The target was a DsrE family protein from a Euryarchaeota archaeon.

Target sequence: MAKALFLILTGKENAARADLGLISASRSVERKRYDDLKVVFFGASEEYITELSGPALDAFKILYNAGAVDSACIAVAERLGKKEKLESMGIKLLPSGERIAHYVNDGYQVISF

Starting minibinder sequence: SEAELEELRQLLRENPEFAEDFEEMAEEMLKSGGKFGAKNLQYSEAFVRQMIELAREFQEMARRQQ

Computed backbone of the complex, before any changes:
Amino acid sequence: MAKALFLILTGKENAARADLGLISASRSVERKRYDDLKVVFFGASEEYITELSGPALDAFKILYNAGAVDSACIAVAERLGKKEKLESMGIKLLPSGERIAHYVNDGYQVISF
Amino acid sequence: SEAELEELRQLLRENPEFAEDFEEMAEEMLKSGGKFGAKNLQYSEAFVRQMIELAREFQEMARRQQ
Repeated sequence: MAKALFLILTGKENAARADLGLISASRSVERKRYDDLKVVFFGASEEYITELSGPALDAFKILYNAGAVDSACIAVAERLGKKEKLESMGIKLLPSGERIAHYVNDGYQVISF
Repeated sequence: SEAELEELRQLLRENPEFAEDFEEMAEEMLKSGGKFGAKNLQYSEAFVRQMIELAREFQEMARRQQ
């Protein structure tokens, strides 16, 4: 089975896409669709996830509790003014370009949302 | 919007394994009156119905490709 990096980029501008990313990532973890699954939030998603509720929040919690949530981009979080909120959710703030390269070099297939 | 739906269509075309997840998500949105993800975010009924039609299109395509 493959290793997957779910790269969630969209936020309110295409919320259904971001929601699908969270739902499918959580289902993929629960059903073990991949040998490993990691999630990186990069872009508008970093504000959007601070506002989650309902089934999308439940999906996020499944991912977080499984250790699947790698990071959100520190530079974007600073620009959006969401650094403190994201850290309070337990999300690491790291340079997303470096995290993406790390996973790609380690054989992960990237699926973007 | 139509742009959002076209992006979702392309995503599902490239990743048909998510079509079931997408239909389940859209059906939940319909039952909740358009509420699903973010606080105070509500999808219009028309948009949710378009999502359901899109999901069914891809599940039918996946079934025929078996």

All structures and effects described here are computational predictions, untested by experiment.

## Trial 1: D21->E and F36->Q

The binder's D21, in helix 2, hydrogen-bonded to target S24, lay against R27 and formed a salt bridge with R33. Its loop residue F36 rested on target D19, I23, P55 and A56. With D21->E and F36->Q, the predicted hold on the target loosened sharply, and the starting sequence remained the parent.

The variant could not be placed reliably on the target. Glutamate may have overreached the partners of aspartate, or polar glutamine may have poorly replaced a ring on a largely nonpolar patch.

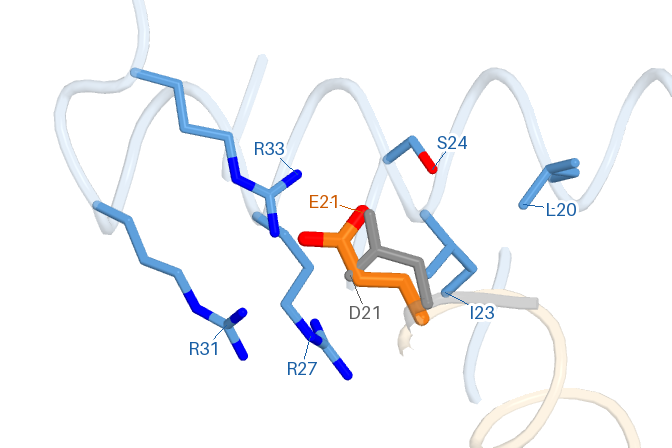
D21->E, overlaid on the earlier design's pose near target S24, R27 and R33, with the old side chain gray, the new one orange and target residues blue. These views use one predicted model apiece and draw its polar contacts as dashes; a bond that most other predictions lack is treated as absent in the text.

## Trial 2: A38->P and L41->V

In the binder's loop, A38 touched target Y48 and E51, and L41 also leaned on Y48. Once these substitutions were adopted, the binder was predicted to bind more tightly, and both were carried forward.

P38 met target A15 and Y48, V41 settled against K12 and A15, and the binder's F36 gained a backbone hydrogen bond to target A56. Proline and branched valine both restrict the backbone, so they may have steadied the loop.

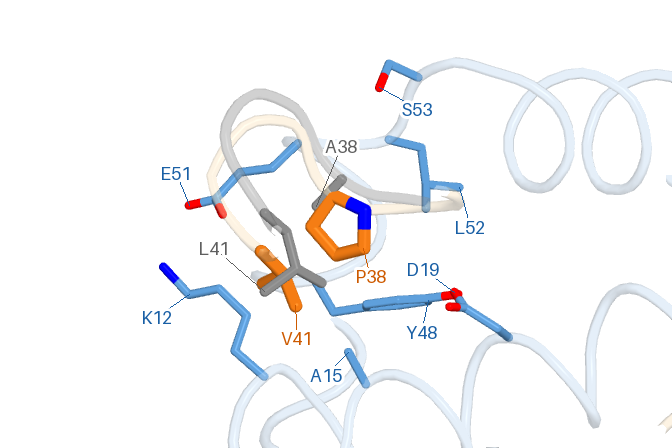
A38->P and L41->V near target K12, A15, Y48 and E51.

## Trial 3: E24->Q and G37->K

The binder's E24, in helix 2, formed a salt bridge with target R27, while G37 in the loop hydrogen-bonded through its backbone to target S53. In the models, the variant bound far less strongly than the parent sequence and was discarded.

Q24 still hydrogen-bonded to R27, and K37 found a salt bridge with target D19 and a hydrogen bond to Y48. However, G37's bonds to S53 vanished, and the binder's F36 left target D19, I23 and A56. The new polar contacts probably could not repay the displaced loop and the lost charge pairing with R27.

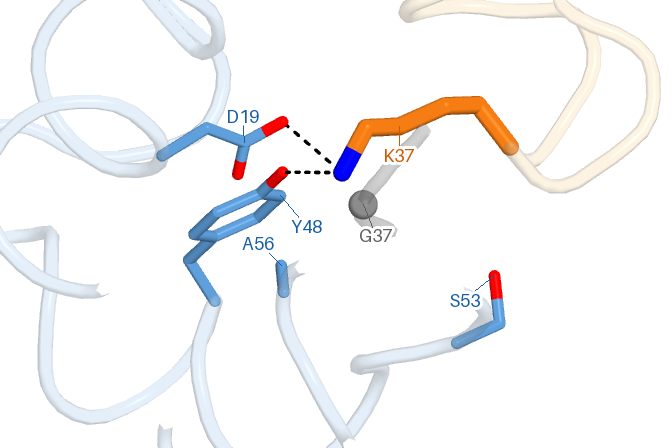
G37->K near target D19, Y48, S53 and A56, with the old binder overlaid on the new pose.

## Trial 4: M29->N and K39->Q

M29, in the binder's helix 2, only grazed target A16 and D19, and the loop's K39 shared a backbone hydrogen bond with target E51. With these substitutions, the modelled hold weakened greatly, so neither was kept.

N29 brushed D19, and Q39 lay against target K12, without the bond to E51. The binder's F36 and G37 also lost their bonds to the backbone of target A56 and S53. Either substitution could have unsettled the loop, N29 perhaps by removing nonpolar support within the binder.

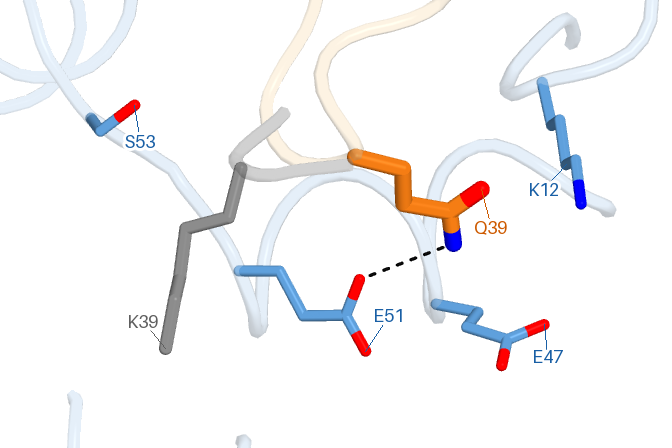
K39->Q near target K12, E51 and S53.

## Trial 5: M25->L, G37->P and P38->A

The binder's M25, in helix 2, covered target A16, D19, L20 and I23. In its loop, G37 bonded to target S53 and P38 touched A15 and Y48. Once the three were replaced, the binder was expected to bind more loosely, and the parent sequence stood.

L25 kept most of methionine's contacts, and A38 met target Y48 and E51. P37 touched D19 but made no bond to S53, and the binder's F36 again left target A56. Both replacements of G37 thus lost the same bonds, suggesting that the loop's fit depended on glycine's small size or flexibility.

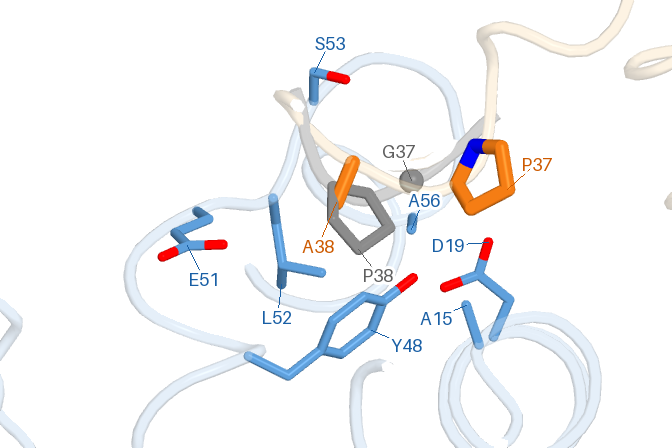
G37->P and P38->A near target D19, Y48, E51 and S53.

## Trial 6: F36->M, P38->A and Y43->F

All three positions lay in the binder's loop. F36 covered target D19, I23, P55 and A56, P38 touched A15 and Y48, and Y43 hydrogen-bonded to the backbone of A15 and A16. It seemed from the predictions that this variant bound less strongly than the parent sequence, and it was dropped.

M36 lost A56, and A38 shifted to Y48 and E51. F43 lay on A15 and A16 but had no hydroxyl to bond with them. Losing that hydroxyl or the flat ring at position 36 could explain the decline.

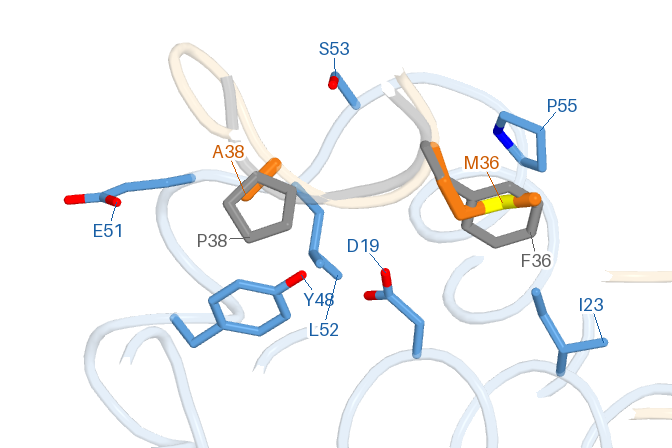
F36->M and P38->A near target D19, I23, Y48 and P55.

## Trial 7: P38->A, K39->P and V41->I

In the binder's loop, P38 touched target A15 and Y48, K39 bonded to the backbone of E51, and V41 met K12 and A15. With these substitutions, the predicted hold was essentially unchanged, and the parent sequence was retained.

A38 kept Y48, and the larger I41 added Y48 to valine's contacts. P39 only skimmed E51 and S53, so the backbone bond to E51 appeared dispensable. A proline at position 39 may have supplied the stiffness given up at 38.

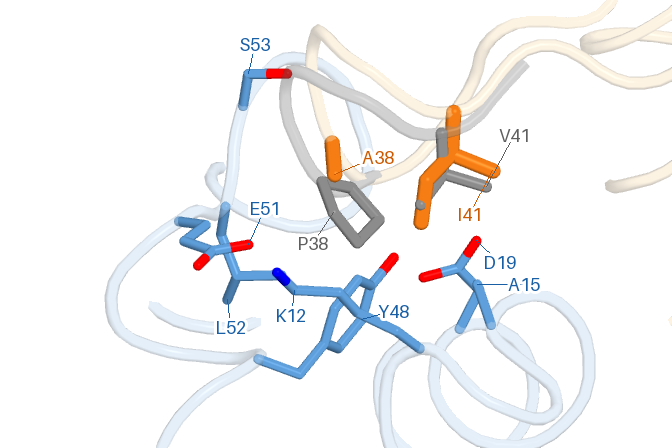
P38->A and V41->I near target K12, A15 and Y48.

## Trial 8: E24->D and K39->P

The binder's E24 paired with target R27, and K39 still bonded to the backbone of target E51. Once this variant was adopted, the binder was predicted to bind more tightly, and it became the parent sequence.

D24 preserved the salt bridge with a shorter, less mobile side chain. P39 itself hardly met the target, but neighbouring P38 traded target A15 for E51 and L52. Consecutive prolines may have fixed a favorable loop shape, although the aspartate could also have contributed.

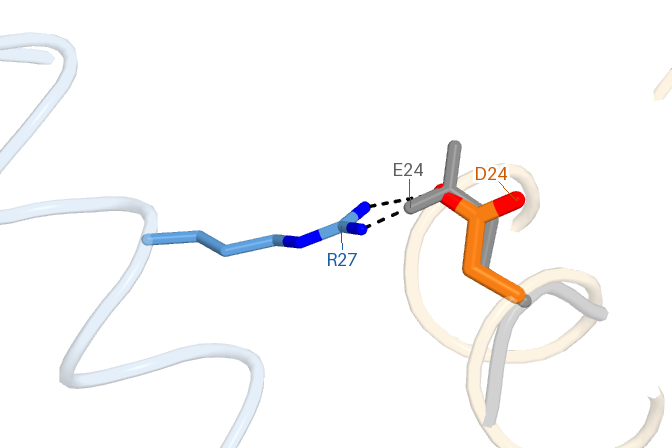
E24->D beside target R27.

## Trial 9: E7->Y, F18->Y and E20->R

E7, in the binder's helix 1, hydrogen-bonded to target N14. In helix 2, F18 nestled among target F6, S24, I111 and F113, and E20 lay at the fringe of R27 and R31. The variant's computed binding was far weaker than that of the parent sequence, and it was set aside.

Y7 made a backbone hydrogen bond with target R17 in place of the bond to N14, and R20 only brushed R27. Y18 kept the ring's contacts and added a hydrogen bond to target Y34, so the contacts hardly explained so large a loss. A hydroxyl in a mostly nonpolar site, or a positive charge near the target's arginines, may have been costly.

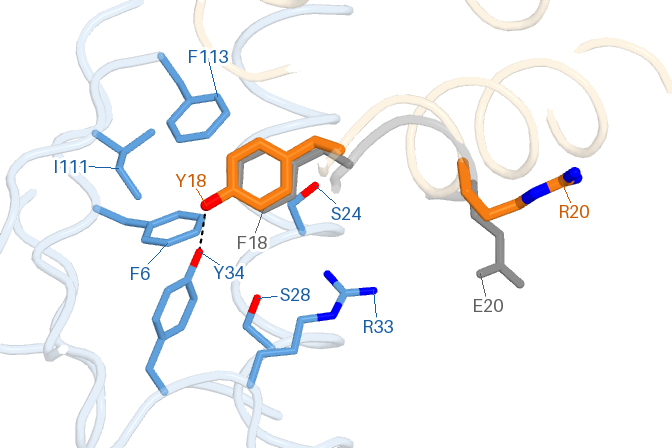
F18->Y and E20->R, with target F6, S24, Y34, I111 and F113.

## Trial 10: E2->S, E4->Q and N40->D

In the binder's helix 1, E2 had no lasting target contact and E4 grazed target E13, N14 and A15. The loop's N40 lightly touched target K12 and E51. With these substitutions, the modelled hold tightened, and all three were carried forward.

S2 remained free, Q4 hydrogen-bonded to the backbone of E13, and D40 formed a salt bridge with K12, though close to the like charge of E51. Removing negative charge near E13 and pairing with K12 were both plausible gains.

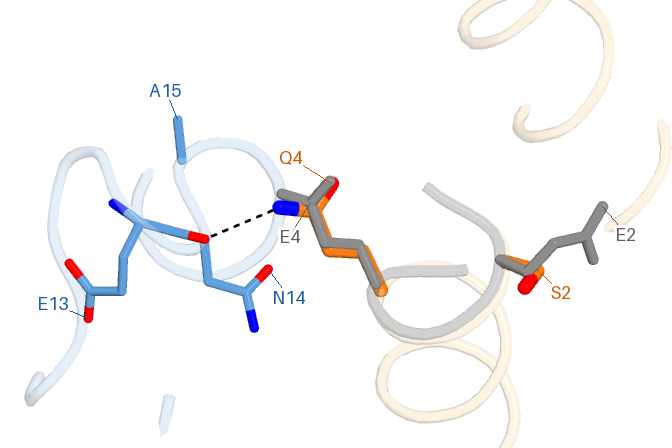
E4->Q and E2->S, with target E13, N14 and A15.

## Trial 11: D21->T, P38->D and D40->K

The binder's D21 bonded to target S24 and paired with R27 and R33. P38 lay on target Y48, E51 and L52, and D40 paired with K12. Once these were replaced, the binder was expected to bind far more loosely, so the parent sequence stayed.

T21 hydrogen-bonded to R27 and touched L20 and I23, but could form no salt bridges. D38 still met Y48 but brought negative charge close to E51, and K40 found no stable partner. Charge matching had apparently worsened at several sites at once.

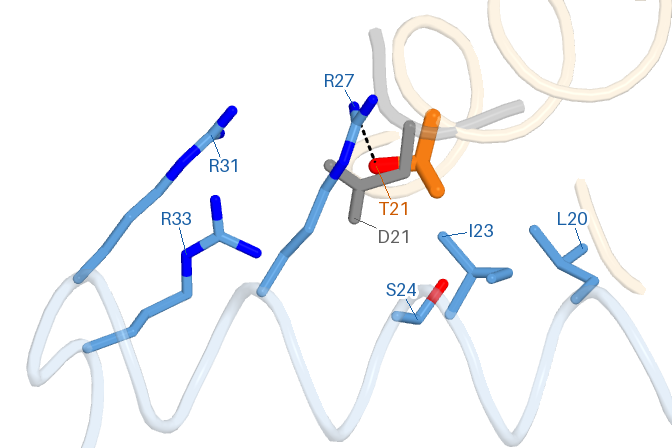
D21->T near target L20, S24, R27 and R33.

## Trial 12: P39->A and V41->P

In the binder's loop, P39 now rested on target S53 and V41 on target K12. It seemed from the models that the variant bound much less strongly than the parent sequence, and it was not kept.

A39 only skimmed S53, and P41 lost regular contact with the target. The binder's F36 and G37 lost their bonds to the backbone of target A56 and S53, and P38 left L52. Proline's value probably depended on its position, since moving it appeared to reshape the loop.

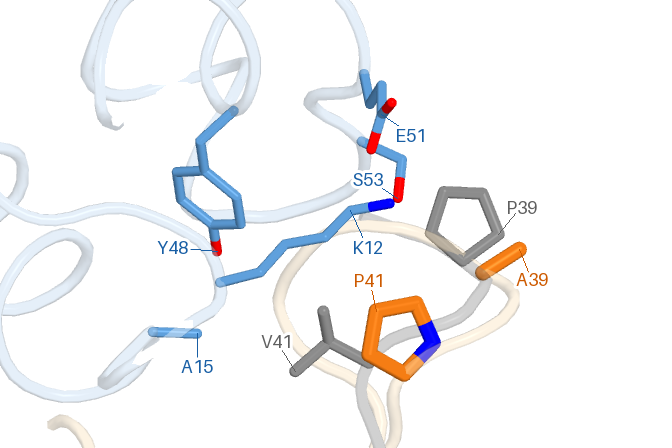
V41->P and P39->A near target K12, Y48 and S53.

## Trial 13: F18->N, M25->W and P38->A

The binder's F18 sat against target F6, S24, I111 and F113, M25 against D19 and L20, and P38 against Y48, E51 and L52. With these substitutions, the predicted hold loosened drastically, and the parent sequence was unchanged.

No dependable binding arrangement emerged. P38->A had appeared in milder outcomes, so suspicion fell on polar asparagine in a nonpolar site and on bulky tryptophan where methionine had fitted.

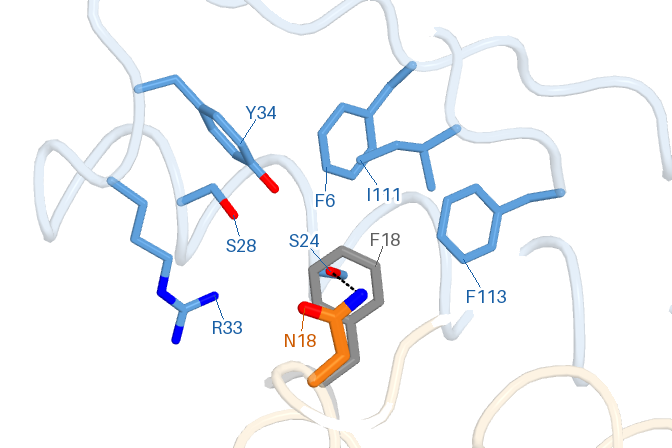
F18->N near target F6, S24, I111 and F113.

## Trial 14: F22->L, E27->R and F58->M

In the binder's helix 2, F22 touched target L20. Neither E27 in that helix nor F58 in helix 3 had a persistent target contact. Once this variant was adopted, the binder was predicted to bind more tightly, and it became the parent sequence.

L22 only grazed L20, and R27 and M58 of the binder stayed clear of the target. The binder's E17 gained a hydrogen bond to target Y34, while its L8 left target A16 and R17. These contacts did not readily explain the gain, which may have arisen in the binder's own packing.

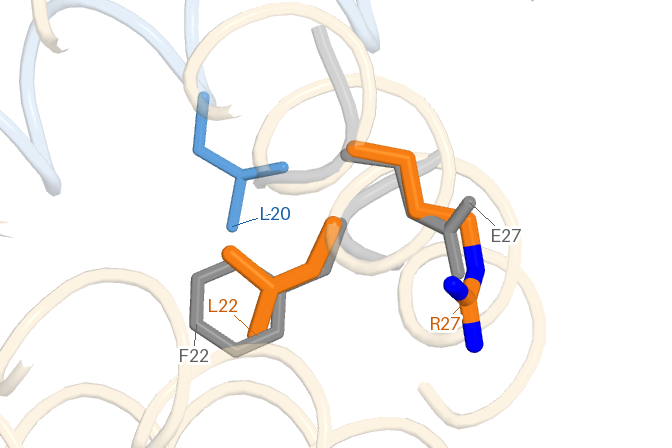
F22->L and E27->R, with target L20.

## Trial 15: E7->Q and D40->Q

The binder's E7 hydrogen-bonded to target N14 and R17, and D40 paired with target K12 beside E51. By prediction, the variant bound about as strongly as the parent sequence, which was retained.

Q7 made the same bonds, suggesting that they needed no charge. Q40 touched K12 and hydrogen-bonded to E51, so relief from repulsion may have offset the lost salt bridge.

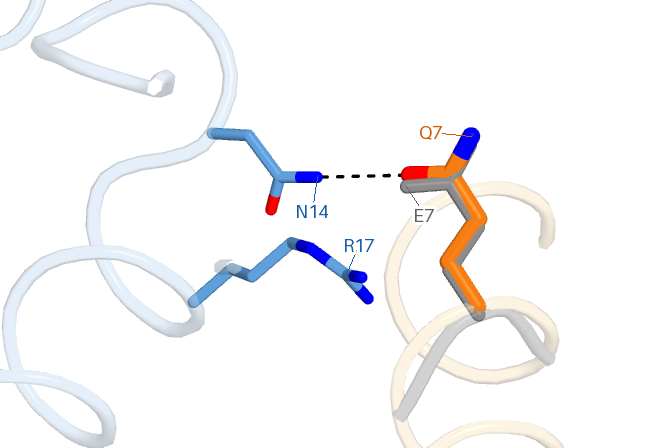
E7->Q beside target N14 and R17.

## Trial 16: F18->V, D24->A and P38->I

The binder's F18 lay among target F6, S24, I111 and F113, D24 paired with R27, and P38 touched Y48, E51 and L52. With these substitutions, the computed hold loosened, and none was kept.

V18 reached only target L20 and F113, and A24 gave up the salt bridge. I38 kept proline's contacts and added target K12. An underfilled site at position 18, lost charge pairing and a freer loop could each have contributed.

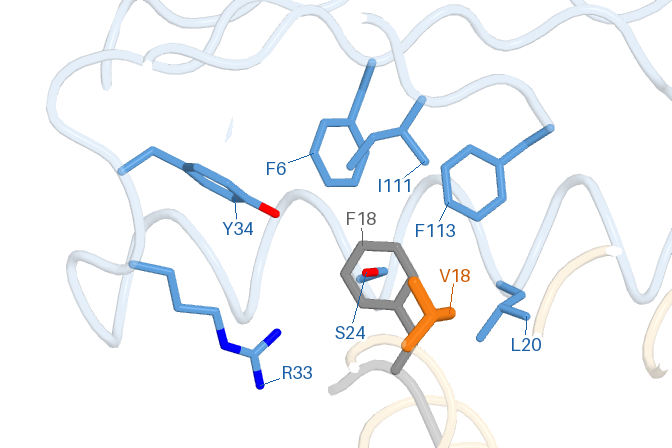
F18->V near target F6, L20, I111 and F113.

## The resulting design

The best design came from trial 14 and was predicted to bind far better than the starting sequence, with a confidently modelled interface. It carried E2->S, E4->Q, F22->L, E24->D, E27->R, A38->P, K39->P, N40->D, L41->V and F58->M.

Final sequence: SSAQLEELRQLLRENPEFAEDLEDMAREMLKSGGKFGPPDVQYSEAFVRQMIELAREMQEMARRQQ

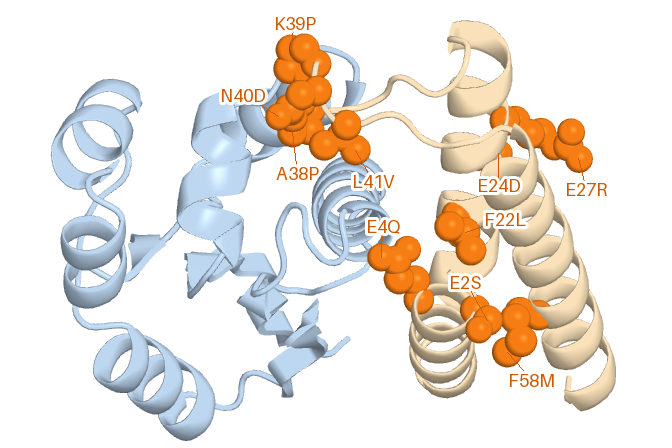
The final complex, with the target pale blue, the binder pale orange and side chains that differ from the start as orange spheres.

Because substitutions always came in groups, preferences at single positions remained inferences. In the binder's helix 2, the predictions favored phenylalanine at 18 against target F6, I111 and F113, methionine at 25 over L20 and I23, and aspartates at 21 and 24 facing the arginine patch of R27 and R33. In helix 1, polar side chains at 4 and 7 suited target E13 and N14.

In the binder's loop, they favored phenylalanine at 36 on target I23, P55 and A56, glycine at 37 against S53, and prolines at 38 and 39. Aspartate or glutamine served at 40 and a branched nonpolar residue at 41, both beside target K12, with tyrosine at 43 bonding to the backbone of A15 and A16. The changes to avoid were polar or smaller residues at binder positions 18 and 36, loss of negative charge facing the target's arginines, any side chain at 37, and proline at 41.